Tuning a nanobody against thiamine-phosphate synthase

One leucine of thiamine-phosphate synthase from Pseudomonadota offers a binder both a greasy side chain to lean on and a backbone to pair with. The starting nanobody uses both, while its long CDR3 loop follows neighbouring strands and its framework covers a helix. All structures and binding outcomes here are computed, not measured.

Target sequence: MTNPLLTNLAPLPTAPFPPTEKRLGLYPVVDTLDWIEKLLGAGVTTIQLRIKDCQENEVEEIVQRAIELGKQFNARLFINDYWRLAVKHGAYGVHLGQEDLLTADLKAIHQAGLRLGVSTHDDEELARAVAVRPSYIALGHIFPTQTKEMPSAPQGLVELKAARGINSRLPNGCHWRNQHR

Starting nanobody: DVQLVESGGGLVQPGGSLRLSCAASGRTFSTILMGWFRQAPGKEREFVVAIYWDGSTKDAVSLEGRFTISRDNAKNTVYLQINSLRPEDTAVYYCASLETISESPSSEFIGGVYWGQGTLVTVSS

The predicted pose of the binder on its target:
Amino acid sequence: MTNPLLTNLAPLPTAPFPPTEKRLGLYPVVDTLDWIEKLLGAGVTTIQLRIKDCQENEVEEIVQRAIELGKQFNARLFINDYWRLAVKHGAYGVHLGQEDLLTADLKAIHQAGLRLGVSTHDDEELARAVAVRPSYIALGHIFPTQTKEMPSAPQGLVELKAARGINSRLPNGCHWRNQHR
Amino acid sequence: DVQLVESGGGLVQPGGSLRLSCAASGRTFSTILMGWFRQAPGKEREFVVAIYWDGSTKDAVSLEGRFTISRDNAKNTVYLQINSLRPEDTAVYYCASLETISESPSSEFIGGVYWGQGTLVTVSS
């Protein structure tokens, strides 16, 4: 093996990841159960739980509770990064960045029936993500000036940023266990 | 939703050329990009070339410019021109489309990936 970064990803499934059945619509990213409950109560049923800088054992309870809430509301709730927990507790789907994409057991995720979303930030990451055949791809600001010329879709999405910002008050690092005391 | 149909595959001799077509239908939202991937026997699917909504293109450096994408917006069709064919170009060629599927806030766009069934290109040596 000449360079681990140049080897292929973990073995890929032989079929595409399951579709999301319909458009995602509004797709807020939050880091608390309180916001998941508020969004579900307001009729928003496509949500990502994203908890940064925590170990799996520190977030398993909150991830499990989020998945249970998603099932109760028949929502499309995606777990960011923690694919082992998403598989274990039967999430609707998982969202991975490039780092986790390189190390995740993509066959196990697929065999569990989970949807897969993948973040990309340049053309090389985009090509890699497409080859995985995920349920969706998230495009960062790879082409921000060029996206303003697309006919309609990007312009209608500008007002959703507030849902992400509501959780930015948390301190650095993992604080889920302290919040639940 | 979006359906993609490839055509133009077949048996060709080394050094020859082929033009593949991919017709898209069923679109309800804007296309972010369309592109071509290929999968040789026993290998993983690999990127070949793509064209973005703004007309810019990106190709795989390893293919040395032998693969060119073009688009006819009136027909909702992209084309793959393959020149100087080699036996190692033998593969199933897949068309892919990345379509907007979410109202994402300003920091990123969410696209759904749609695939055609593929068209086989065989280059016999």

Numbering is sequential along each chain, with no antibody scheme, making that leucine the target's Leu139. Each design modifies the reference, meaning the best nanobody so far.

What does S30N do in CDR1? Predicted affinity is about unchanged, and the reference stays. Ser30 only grazes the target loop from Met150 to Ala153, and asparagine finds no lasting partner, so there seems little to lose.

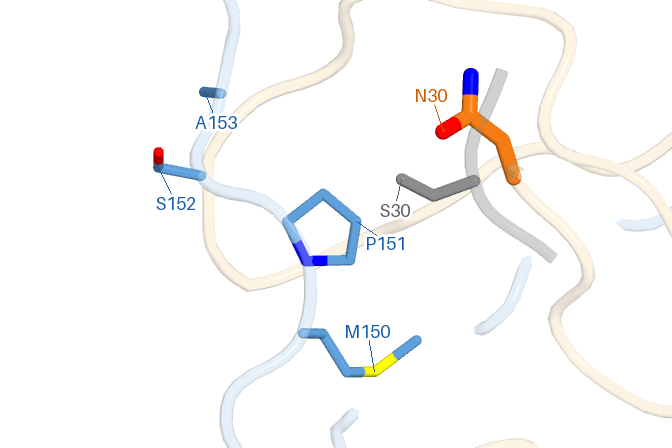
S30N beside target Met150 to Ala153, with the old side chain gray, the new one orange and target residues blue. In every panel, a dashed line is a polar contact in that particular model; some don't hold up in repeat predictions, and the text doesn't count them.

What about T31I, next door? It is predicted to weaken binding. Thr31 merely brushes target Met150, yet with isoleucine the complex cannot be placed reliably. So faint a contact does not explain the loss.

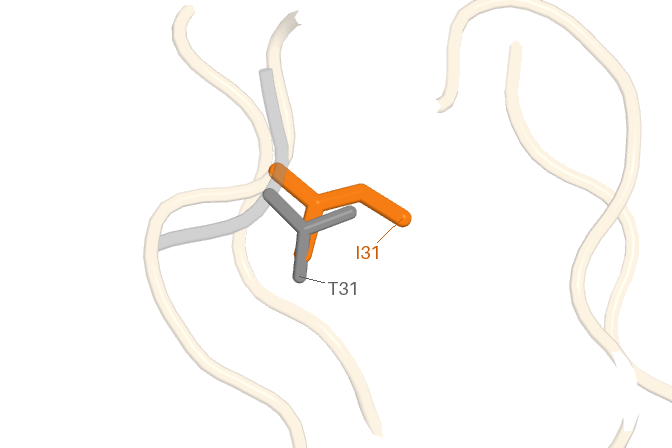
T31I, with no target residue near enough to draw.

How does V113T fare in CDR3? The modelled interaction gets weaker. Val113 rests against target Ile137, while the threonine design has an uncertain pose. Threonine is similar in shape but swaps a methyl for a hydroxyl, probably a poor match for that nonpolar neighbour.

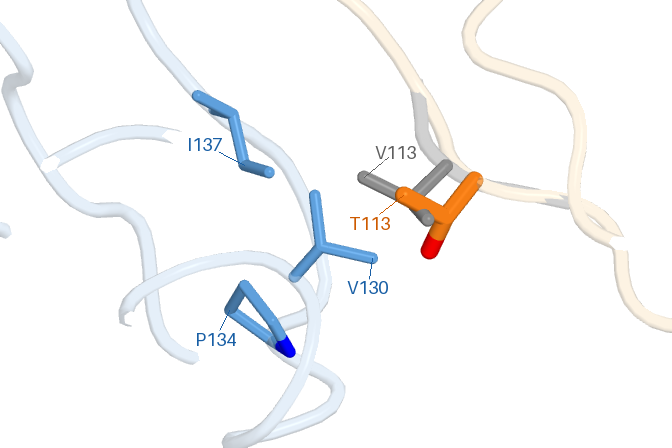
V113T with target Val130, Pro134 and Ile137.

What happens when S104T and F109L come together? Predicted affinity increases, making this the new reference. Ser104 hardly reaches target Leu157, whereas Thr104 sits against target Tyr27. Leu109 retains phenylalanine's backbone hydrogen bond and packing with target Leu139, and exchanges target Thr147 for Met150. A flexible aliphatic side chain may suit those greasy partners, but neither substitution can be credited alone.

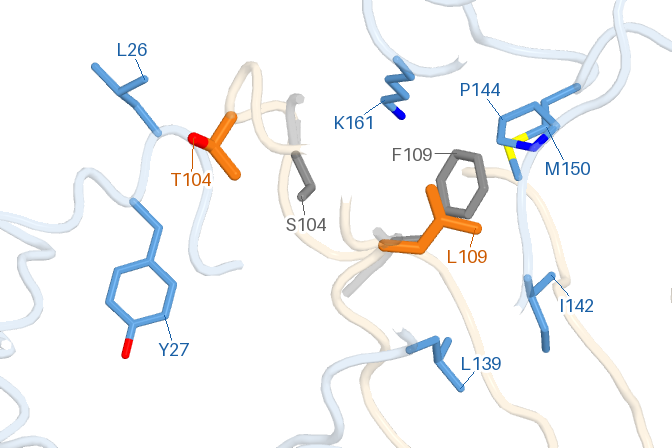
F109L and S104T among target residues including Tyr27, Leu139 and Met150.

And I101V with S107I? The pair is predicted to weaken binding. Ile101 lies against target Arg23 and Leu24 and pairs with the backbone of Leu24 and Gly25. Valine keeps only the Leu24 hydrogen bond, and the binder's Glu103 loses its bond to target Gly25. Position 107 makes only glancing contact either way, so the loosened backbone pairing is the likelier cause.

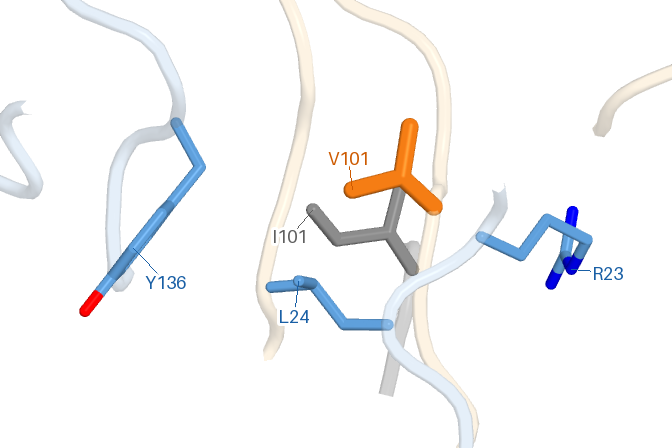
I101V with target Arg23, Leu24 and Tyr136.

What comes of I32M in CDR1? Predicted affinity decreases sharply. Ile32 presses on target Leu139, and with methionine no dependable pose emerges. Both are hydrophobic, which suggests that isoleucine's compact, branched shape matters.

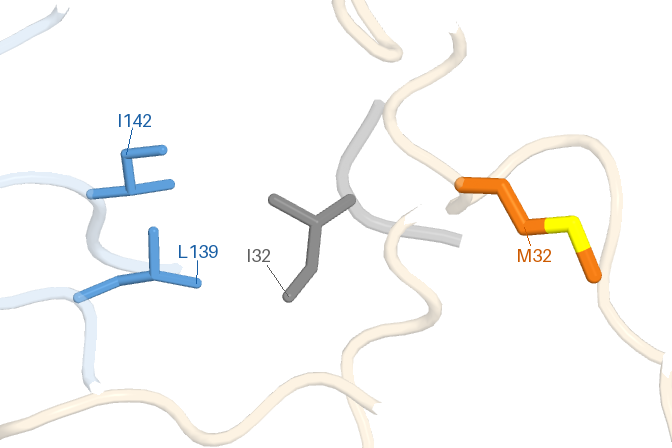
I32M laid onto the earlier design's pose, near target Leu139 and Ile142.

What does I101V do alone? The modelled interaction gets weaker. Here valine preserves the backbone bonds to target Leu24 and Gly25 but no longer rests on Arg23. Isoleucine's extra carbon apparently helps fill this spot.

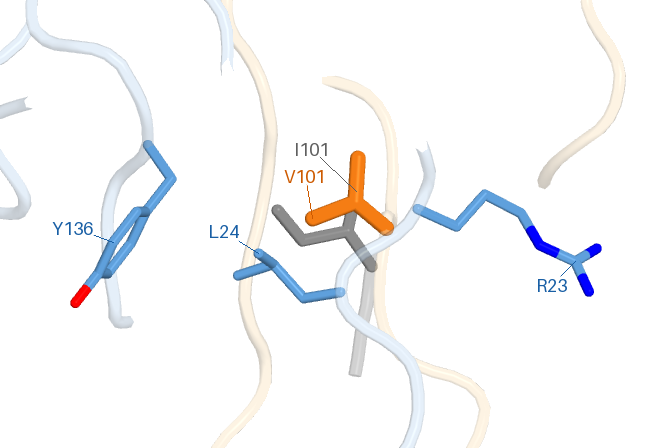
I101V alone, beside target Arg23, Leu24 and Tyr136.

How does CDR3 take G111A? This substitution is predicted to strengthen binding and joins the reference. Alanine keeps glycine's backbone hydrogen bond to target Ile137. Elsewhere, the binder's Leu98 trades target Leu139 for Leu126 and Val130, and its Trp53 reaches target Ile142. Alanine gains no contact itself, so it may work by stiffening the paired backbone.

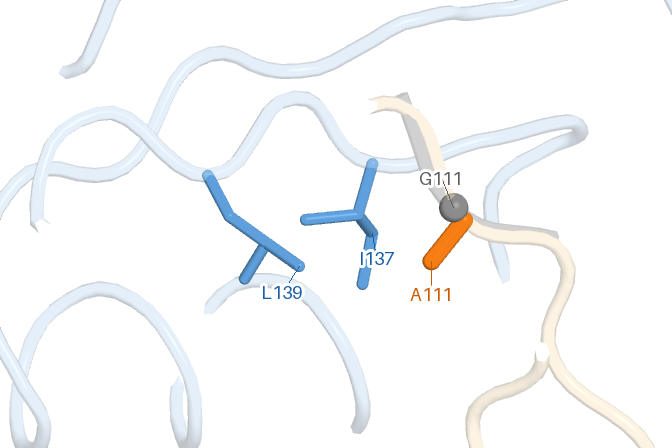
G111A with target Ile137 and Leu139.

What if Y52R is combined with S107D? Predicted affinity holds about level, and neither is kept. In CDR2, Tyr52 hydrogen-bonds to target Asp123 and leans on Ile142. Arginine forms a salt bridge with Asp123 but gives up the packing, possibly an even trade. Asp107, like the serine before it, only skims the target.

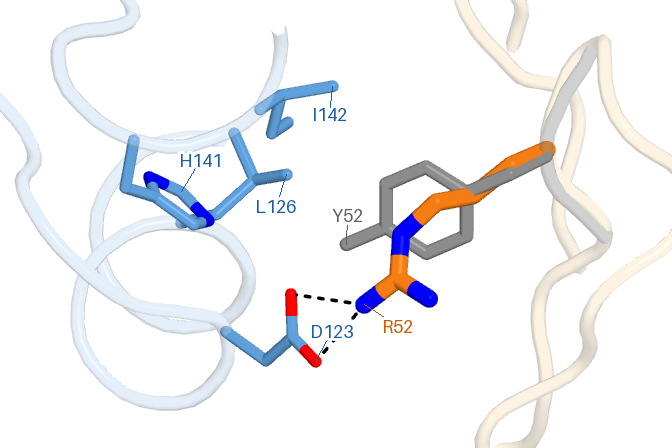
Y52R with target Asp123, Leu126, His141 and Ile142.

How about Y52W with I101V? Predicted affinity decreases. Trp52 lies against target Asp123 and Leu126 but lacks tyrosine's hydrogen bond. Val101 gains contact with target Arg23 while losing its hold on Leu24, and the binder's Glu103 loses a salt bridge to Arg23. Since I101V is unfavorable alone, tryptophan's share is unclear.

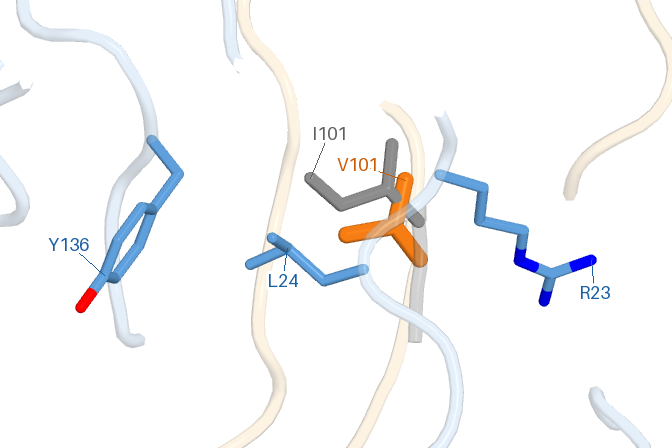
I101V in the paired design, with target Arg23, Leu24 and Tyr136.

What is the effect of S102Y in CDR3? The modelled interaction gets much weaker. Ser102 hydrogen-bonds to the backbone of target Gly25, and tyrosine replaces that bond with packing against Gly25 and Leu26. The binder also loses Ile101's backbone bond to target Leu24 and Glu103's salt bridge to target Arg23. The ring probably wedges apart chains that need to lie close.

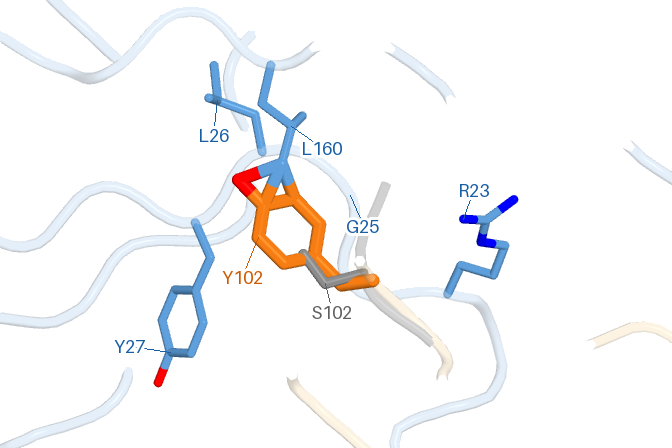
S102Y with target residues including Arg23, Gly25, Leu26 and Tyr27.

And S102G, at the same position? Predicted affinity increases, and this design becomes the reference. Glycine gives up serine's hydrogen bond, and Glu103 loses its salt bridge to target Arg23. In return, the binder's Glu103 pairs with the backbone of target Tyr27, Pro105 meets target Pro28, and Ile110 reaches target Leu24. Removing the side chain seems to let the loop settle along the target.

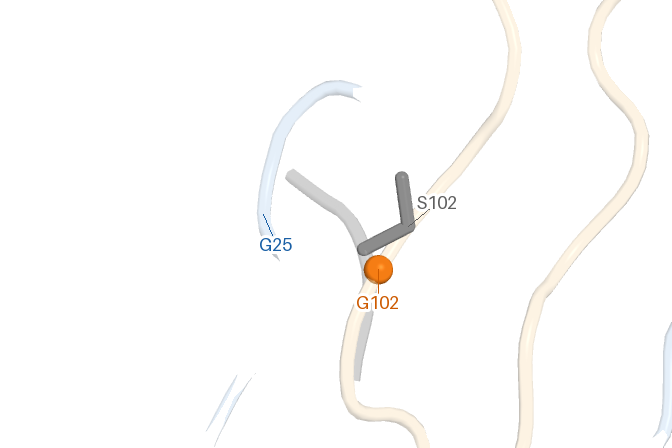
S102G beside target Gly25.

What does W53D do in CDR2? It is predicted to weaken binding greatly. Trp53 rests on target Gln146 and hydrogen-bonds to Glu149, while aspartate holds no stable contact and the nanobody adopts a different pose. A short acidic side chain lacks the ring's surface and hydrogen-bond donor, and Glu149 may repel it.

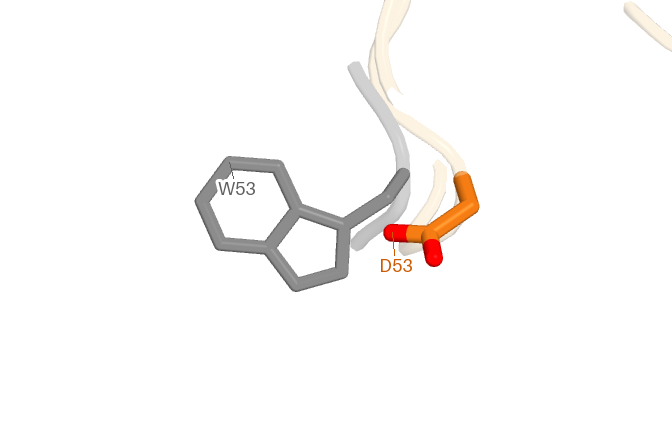
W53D with the old binder laid onto the new pose and no target residue near enough to draw.

Where do S30L and L109F lead? Predicted affinity decreases steeply. In the reference, Ser30 just brushes target Pro151 and Leu109 grips target Leu139, but the new design has no trustworthy pose. Restoring phenylalanine may crowd the site, or Leu30 may disturb CDR1; their effects cannot be separated.

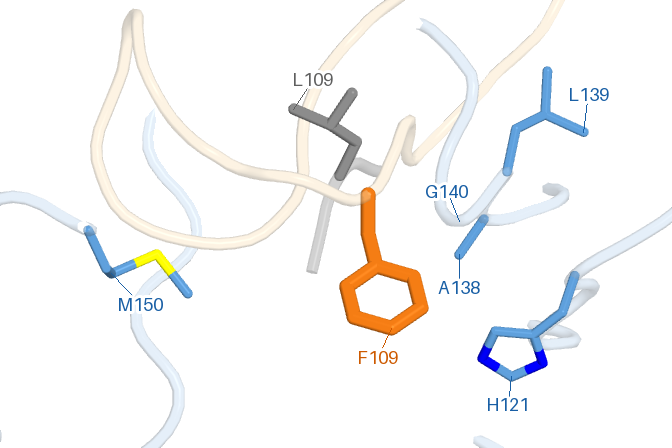
L109F with target residues including Ala138, Leu139 and Met150.

What about G102R with S107T? The modelled interaction gets far weaker. Arg102 only grazes target Gly25 and Tyr27, and the binder loses Glu103's backbone bond to Tyr27 and Pro105's contact with target Pro28. Thr107 also drops serine's hydrogen bond to target Lys161. Bulk at 102 again looks unwelcome, though either substitution could contribute.

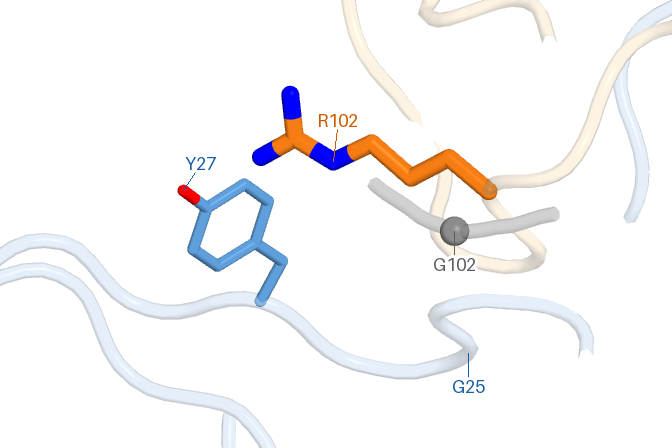
G102R beside target Gly25 and Tyr27.

How does G112N fare, late in CDR3? It is predicted to weaken binding. Gly112 has no regular partner, and asparagine merely skims target Pro134 to Tyr136. Despite some new contacts elsewhere, the binder's Val113 comes off target Ile137 and its Leu98 leaves target Val130. The added side chain may displace its neighbours.

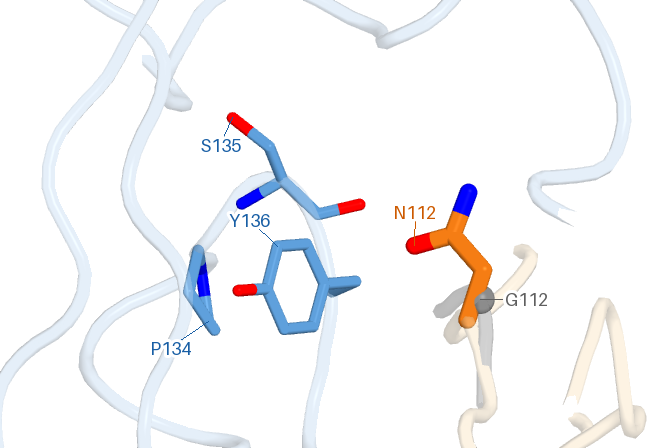
G112N with target Pro134, Ser135 and Tyr136.

What follows from S30N with L109W? Predicted affinity decreases by a wide margin. Asn30 loses serine's faint touch on target Pro151. Trp109 keeps leucine's hold on target Leu139 and adds Phe143, Thr147 and Met150, but the pose shifts. S30N was neutral in an earlier reference, so the large ring is the likelier cause, despite its broader contact.

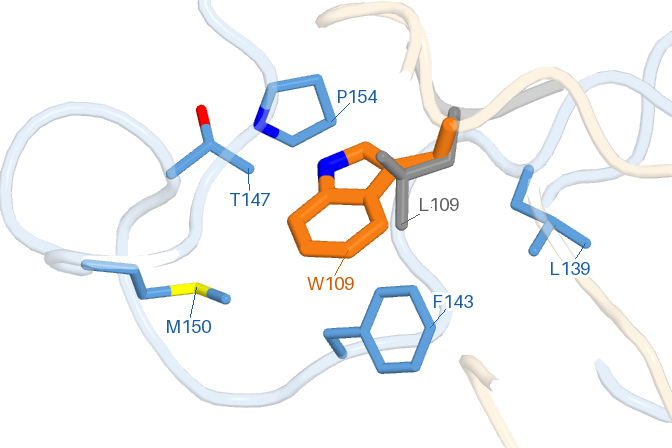
L109W with target residues including Leu139, Phe143, Thr147 and Met150.

What do F29M and T104S do together? They are predicted to weaken binding severely. Phe29 in CDR1 lies against target Arg23, whereas methionine finds no steady partner. Ser104 still meets target Tyr27, as threonine does. The pose shifts, and the framework's Phe37 leaves target Val130. Losing the ring at 29 may release an anchor, but that substitution is not tested alone.

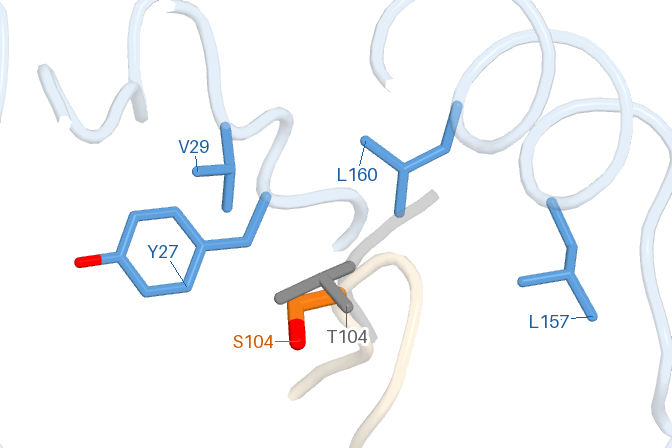
T104S with target Tyr27, Val29, Leu157 and Leu160.

The best design overall carries S102G, S104T, F109L and G111A, all in CDR3. Its interface is modelled with confidence, and its predicted binding is much stronger than the starting nanobody's.

Final nanobody: DVQLVESGGGLVQPGGSLRLSCAASGRTFSTILMGWFRQAPGKEREFVVAIYWDGSTKDAVSLEGRFTISRDNAKNTVYLQINSLRPEDTAVYYCASLETIGETPSSELIAGVYWGQGTLVTVSS

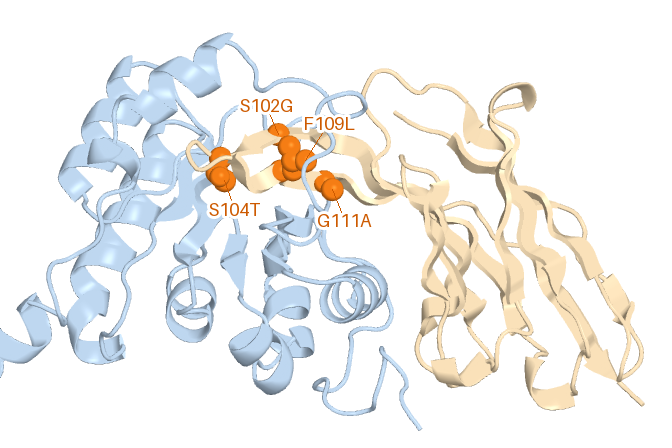
The final complex, with the target pale blue, the binder pale orange and side chains that differ from the start as orange spheres.

The predictions favor a CDR3 that pairs backbone to backbone with this target: Ile101 and Glu103 with target Leu24, Gly25 and Tyr27, and Leu109 and Ala111 with target Leu139 and Ile137. Within that loop they prefer glycine at 102 and 112, alanine at 111, isoleucine at 101, valine at 113, and the pairing of Thr104 with Leu109.

Around it, they favor a branched Ile32 against target Leu139, Trp53 beside target Gln146 and Glu149, a hydrogen-bond donor at 52 for target Asp123, and probably Phe29 against target Arg23. The binder's Thr31 is best retained, for unclear reasons. The changes to avoid are bulk at 102, a shorter side chain at 101, polarity at 113, an acid at 53 and, most likely, large rings at 109.